# Fitting a nanobody to a cupin domain protein

This nanobody covers a mixed patch of strands and loops on its target, a cupin domain protein from Jeotgalicoccus. The strands offer nonpolar surface from a phenylalanine, a proline and a valine, alongside a histidine, a glutamate and a lysine. The loops add a threonine and another lysine. Nothing here has been assayed: all structures and effects on binding are model predictions.

Target sequence: MIINPEETIELKNRFDGKGSIFSTSYIKEDDFEGIRKVLEIELEPHASIGYHQHIDEGEIYHIIEGKGEFQDSDGTFKPVSKGDCCVITKGQSHGLVNTEDKPLKIVAIIF

Starting nanobody: QVQLQESGGGLVQPGGSLRLSCAASGTGANVDLMGWYRQAPGKERELVASILSGDRTSYAESVEGRFTISRDNVKNTLYLQMNSLKPEDTAMYYCRDYISGSWGQGTQVTVSS

Co-folded model of the target and the binder:
Amino acid sequence: MIINPEETIELKNRFDGKGSIFSTSYIKEDDFEGIRKVLEIELEPHASIGYHQHIDEGEIYHIIEGKGEFQDSDGTFKPVSKGDCCVITKGQSHGLVNTEDKPLKIVAIIF
Amino acid sequence: QVQLQESGGGLVQPGGSLRLSCAASGTGANVDLMGWYRQAPGKERELVASILSGDRTSYAESVEGRFTISRDNVKNTLYLQMNSLKPEDTAMYYCRDYISGSWGQGTQVTVSS
Repeated sequence: MIINPEETIELKNRFDGKGSIFSTSYIKEDDFEGIRKVLEIELEPHASIGYHQHIDEGEIYHIIEGKGEFQDSDGTFKPVSKGDCCVITKGQSHGLVNTEDKPLKIVAIIF
Repeated sequence: QVQLQESGGGLVQPGGSLRLSCAASGTGANVDLMGWYRQAPGKERELVASILSGDRTSYAESVEGRFTISRDNVKNTLYLQMNSLKPEDTAMYYCRDYISGSWGQGTQVTVSS
């Protein structure tokens, strides 16, 4: 089975972050057991996804292009770049800051 | 919101030194992910130095070995130590907070013989 992307949407100041991100959905809620969402997200230069909590789910950010700073479940920032995989689980919080003048692209998986 | 105030600019002779400061204030202010930028007349603003998580620093090639970025997390203050200054370092210097996207108003550095 090959899945075609849904229409890309712009989200501004996501979770009290800065600037614009562009989100493309591939897998939505209830499509599969064990995986809730699969998204491709592009953060514009110096944009961010604000620090926020996932209550009854976990989330993976897999960095596919660019570099930035991941705000981990302990509130601290950690450097990330292409190939890094960032994971939080049920009840934890995270965020992501694009510190560069180039786009930062991730695949986000909610489980 | 986060407010940034630069200071420490001025007129200096070639080979001289200056130390710039950037004080961060306001709700949620910190100096965790910061950069120094400069803009000379008629030129685009350029990155001079950055300091990110784990005190990881980066410098523009034109200033490497002469400039040092640092911070004081207790005072919420970012610094730029500028040594061996040259006429081409003449510019308005700005600090930037990468978390809030805020910029300071700038401090002028003039290097003149």

Numbering runs sequentially along each chain rather than following an antibody scheme. On the target, the strand residues are H46, E69, F77, K78, P79 and V97, and the loop residues are K18 and T99. Each trial makes one substitution in the parent, meaning the best nanobody so far.

## 1. L33->I

The L33->I variant is predicted to fall far short of the parent. In CDR1, L33 rests against the target's E69, F77 and V97, but with isoleucine there the nanobody has no reliable placement.

The two side chains share their size and hydrophobic character, so shape is the likely issue. Isoleucine branches right beside the backbone, whereas leucine branches one carbon farther out. The parent keeps L33.

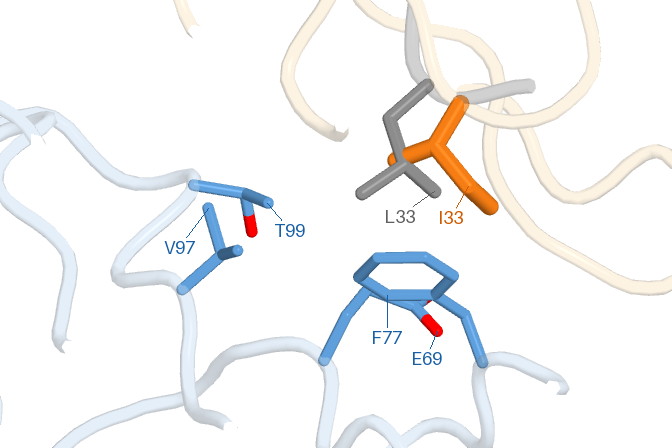
L33->I near target E69, F77, V97 and T99, with the old side chain in gray, the new one in orange and target residues in blue. Each close-up shows one of several predicted models, with close polar atoms joined by dashes; the text counts only contacts that most of the models share.

## 2. S53->F

Under S53->F, predicted affinity drops sharply. S53 in CDR2 hydrogen-bonds to target E69, including through a backbone contact, and sits against target F77. The variant has no dependable binding position.

Phenylalanine removes the hydroxyl and puts a large ring where a very small side chain was. Lost hydrogen bonding and crowding are both plausible causes, and this trial cannot separate them. S53 stays.

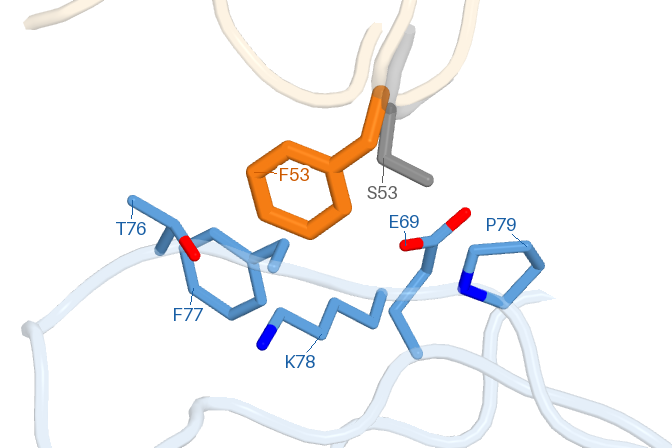
S53->F laid onto the earlier design's pose, with target E69, T76, F77, K78 and P79.

## 3. R56->Y

Relative to the parent, R56->Y greatly weakens the modelled association. R56 in CDR2 forms a salt bridge with target E69 and lies against target P79. With tyrosine, the arrangement of the complex becomes uncertain.

Aromatic rings often pair well with proline, but tyrosine has no positive charge to offer a glutamate. Losing that pairing probably accounts for part of the damage, and R56 is retained.

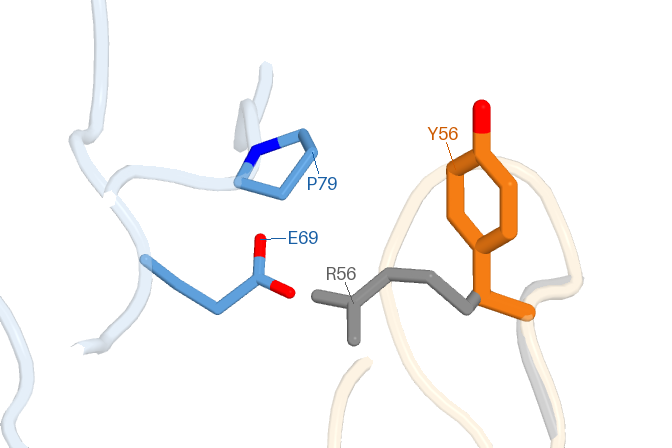
R56->Y superimposed on the earlier design's pose, beside target E69 and P79.

## 4. G101->A

The nanobody bearing G101->A is predicted to outperform the parent. Glycine at this CDR3 position only grazes target K18, while alanine settles against it.

Lysine has a hydrocarbon stretch beneath its charged tip, which can make a good partner for a methyl group. Alanine also restricts the backbone more than glycine does, so it may steady the loop as well. A101 is carried forward in the new parent.

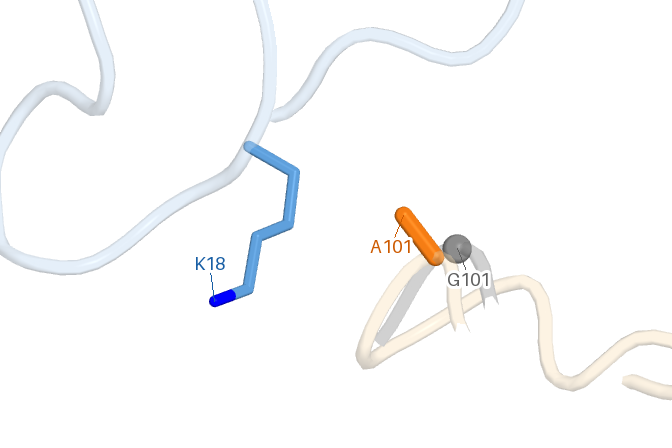
G101->A next to target K18.

## 5. R56->I

Set against the parent, R56->I underperforms in the prediction. Isoleucine preserves this CDR2 position's contact with target P79, but the salt bridge to target E69 disappears.

Nonpolar contact with the proline therefore seems insufficient. Isoleucine and tyrosine both remove the charge and both lose ground, which supports a role for the salt bridge. Tyrosine's larger penalty may reflect the added difficulty of fitting a ring. The parent keeps R56.

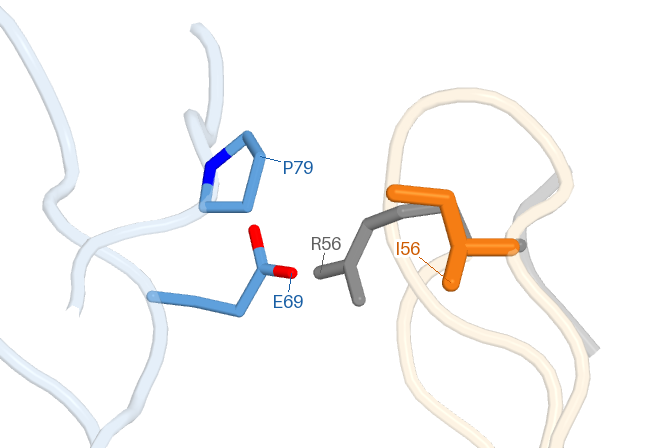
R56->I with target E69 and P79.

## 6. Y98->V

With Y98->V, computed affinity falls steeply. Y98 in CDR3 lies against both H46 and T99 of the target, and the valine variant cannot be placed with confidence.

Tyrosine provides a broad, flat surface with considerable reach. Valine is short and branched, and probably cannot span the same stretch between strand and loop. Y98 remains.

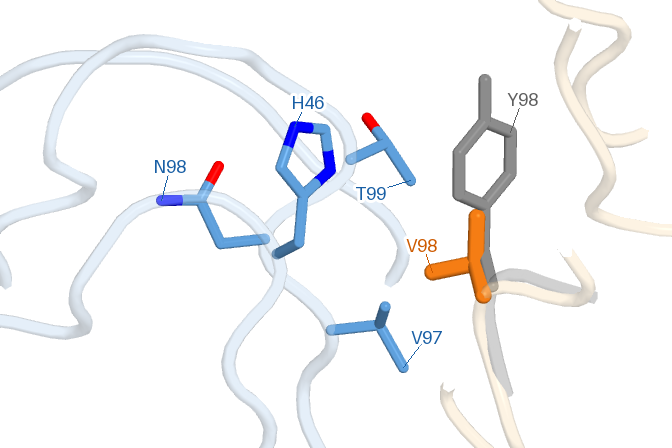
Y98->V among target H46, V97, N98 and T99.

## 7. L52->V

Compared with the parent, L52->V is expected to weaken the association severely. L52 in CDR2 leans on target T99, and shortening it to valine leaves no convincing bound arrangement.

Valine is still hydrophobic, but it gives up a carbon and moves the branch point toward the backbone. Leucine's reach and shape may be what let it meet the threonine. The substitution is dropped.

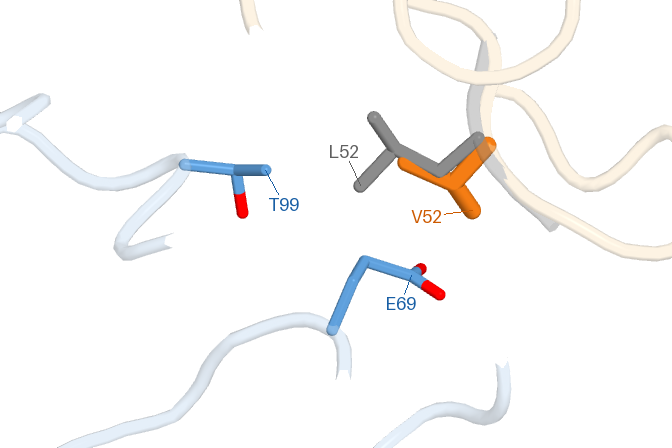
L52->V overlaid on the earlier design's pose, with target E69 and T99.

## 8. D32->L

The nanobody carrying D32->L beats the parent in predicted binding. Aspartate at this CDR1 position makes only glancing contact with target F77, whereas leucine packs against it.

A carboxylate prefers water or a polar partner, so leucine is a more natural neighbor for a phenyl ring. It probably extends the nonpolar cover that the nanobody's L33 and I99 already give that residue. L32 joins A101 in the new parent.

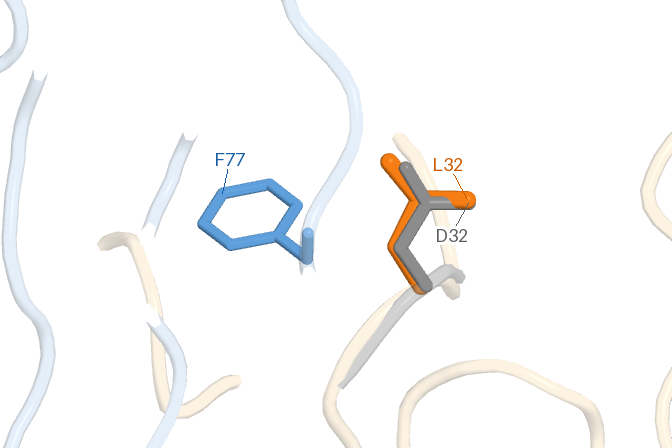
D32->L beside target F77.

## 9. A101->Y

The A101->Y variant ranks below the parent in predicted binding. Tyrosine keeps the contact that alanine makes from CDR3 to target K18, and it also reaches target H46.

The contacts alone do not explain the loss. The ring may strain the loop or be awkward to accommodate, a reminder that touching more of the target does not guarantee a better fit. A101 stays.

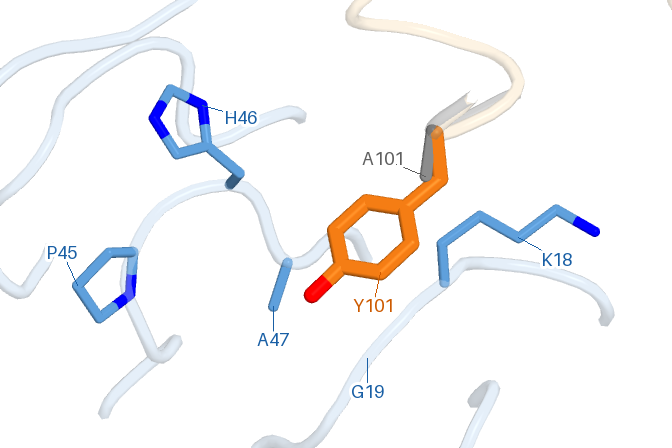
A101->Y with target K18, G19, P45, H46 and A47.

## 10. L52->R

Under L52->R, modelled affinity drops a long way. The parent's CDR2 leucine rests on target T99, while the arginine variant finds no trustworthy position on the target.

Arginine has ample length, but it is flexible and its charge is costly to shield from water. Taken with the valine result, this suggests a need for a nonpolar side chain of about leucine's dimensions. L52 is kept.

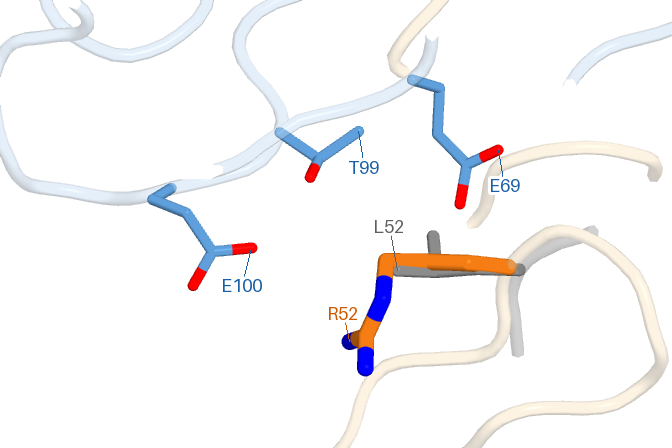
L52->R near target E69, T99 and E100.

## 11. A101->G

Relative to the parent, A101->G weakens the predicted association. Removing the methyl group reduces this CDR3 residue's packing against target K18 to a marginal touch.

This reverses trial 4 and shows that alanine's computed advantage persists with L32 present in the nanobody. With both glycine and tyrosine behind it, a small side chain looks like the best fit, and A101 remains.

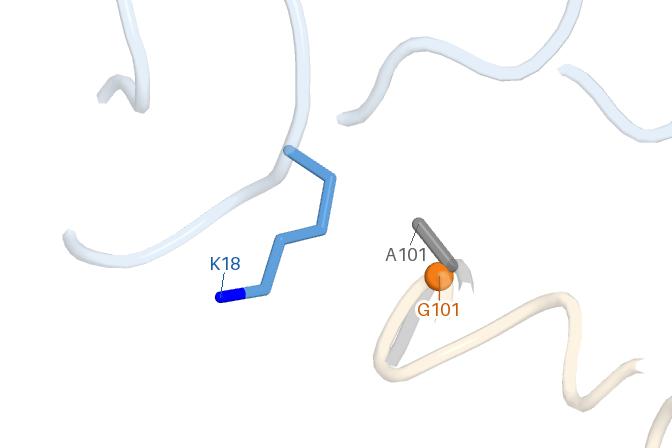
A101->G beside target K18.

## 12. S100->Y

The nanobody bearing S100->Y is predicted to perform much like the parent. Serine at this CDR3 position just brushes target K18, and tyrosine does no more.

The added ring gains no real packing, perhaps because it points mostly into solvent. With no clear benefit, the parent keeps S100.

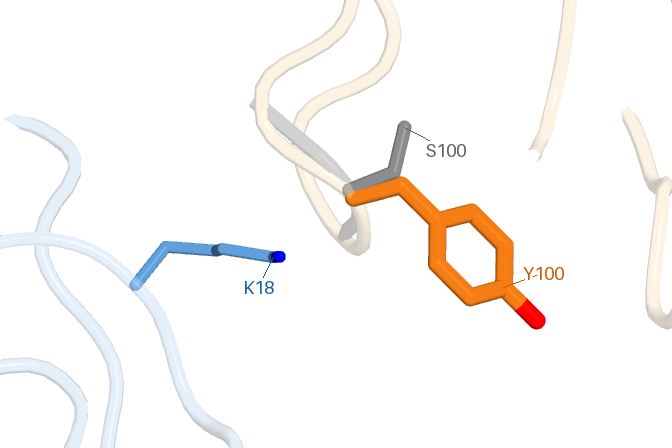
S100->Y with target K18.

## 13. S100->W

In the prediction, S100->W roughly matches the parent. Even tryptophan makes only the faint contact with target K18 that serine does.

Two large aromatics now give essentially the same result as a small polar residue. This CDR3 position appears to lie at the fringe of the interface, although its neighbor at 101 is sensitive to size. S100 stays.

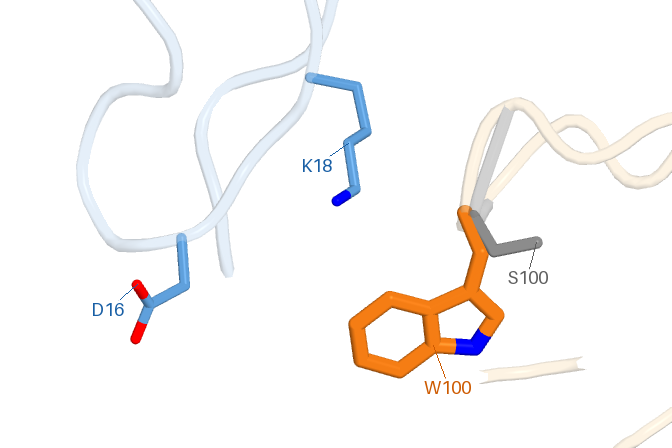
S100->W near target D16 and K18.

## 14. L33->I

With L33->I, now in a parent containing L32 and A101, predicted affinity again falls sharply. This time the variant can be placed, and its CDR1 isoleucine meets the same target residues as leucine: E69, F77 and V97.

The contact partners therefore do not account for the penalty. Branching next to the backbone may worsen the fit or disturb the loop, which would be consistent with trial 1. L33 is retained.

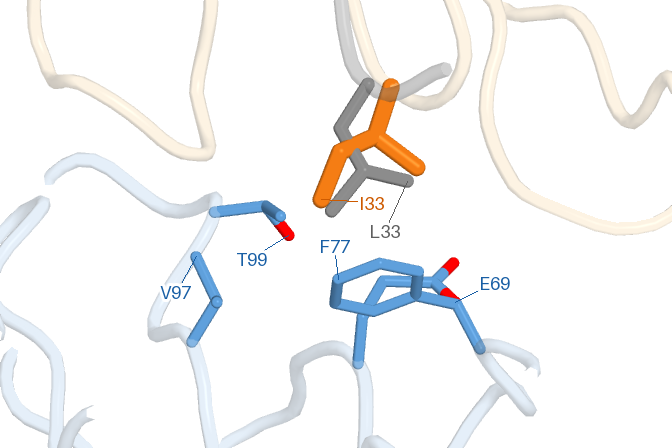
L33->I among target E69, F77, V97 and T99.

## 15. I99->D

Against the parent, I99->D weakens the computed association by a wide margin. I99 in CDR3 presses against target F77, and with aspartate the complex has no well-supported geometry.

The substitution removes nonpolar surface and introduces a charge near the ring, and either could hurt. It mirrors trial 8, where replacing an aspartate with leucine beside the same phenylalanine helps. I99 stays.

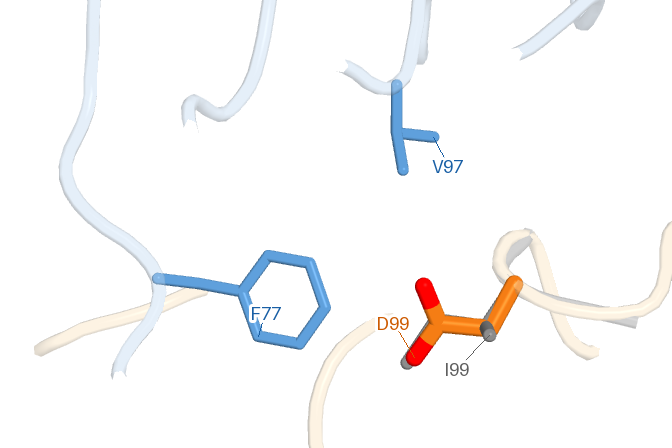
I99->D laid onto the earlier design's pose, with target F77 and V97.

## 16. L32->I

The nanobody with L32->I is expected to bind about as well as the parent. Both side chains pack against target F77 from CDR1.

The swap that is so costly at nanobody position 33 is tolerated next door. Position 32 seems to benefit from hydrophobic contact without demanding a particular branching pattern. The parent keeps L32.

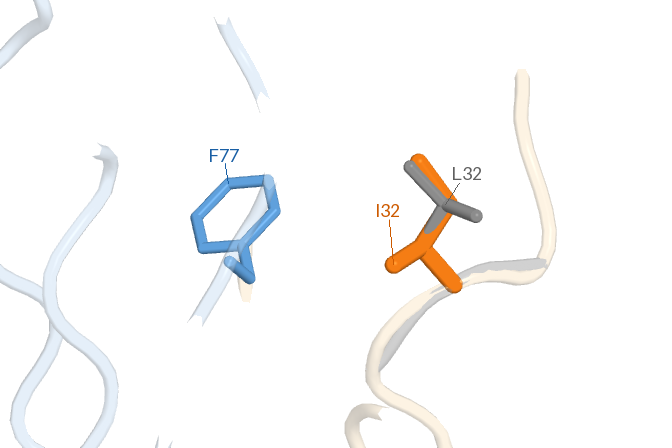
L32->I beside target F77.

## What this target wants from a binder

The best design combines D32->L and G101->A. Its predicted binding is far better than that of the starting nanobody, and its interface is modelled with confidence.

Final nanobody: QVQLQESGGGLVQPGGSLRLSCAASGTGANVLLMGWYRQAPGKERELVASILSGDRTSYAESVEGRFTISRDNVKNTLYLQMNSLKPEDTAMYYCRDYISASWGQGTQVTVSS

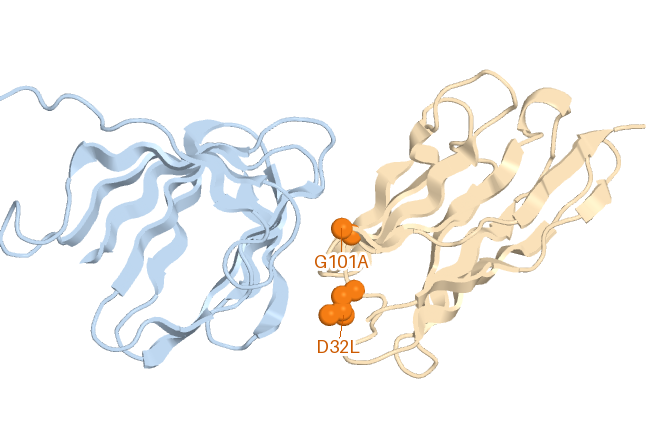
The whole final complex, with the target in pale blue, the nanobody in pale orange and side chains that differ from the start as orange spheres.

The predictions favor aliphatic side chains around target F77: leucine or isoleucine at nanobody position 32, leucine at 33 and isoleucine at 99. Target E69 is best served by polar partners, with the nanobody's small S53 supplying hydrogen bonding and its R56 a salt bridge.

Around target H46 and T99, they favor keeping the nanobody's L52 and aromatic Y98. Its R96 also hydrogen-bonds to and rests against target H46, although no trial tests that position. Toward target K18, alanine is the preferred residue of those tried at nanobody position 101, while large aromatics at 100 are tolerated but add nothing clear.

On the nanobody, the predictions argue against aspartate at 32 or 99, a bulky ring at 53 or 101, glycine at 101, arginine at 52 and loss of the positive charge at 56. They also disfavor isoleucine at 33 and valine at 52 or 98, where being hydrophobic appears to be no substitute for shape and reach.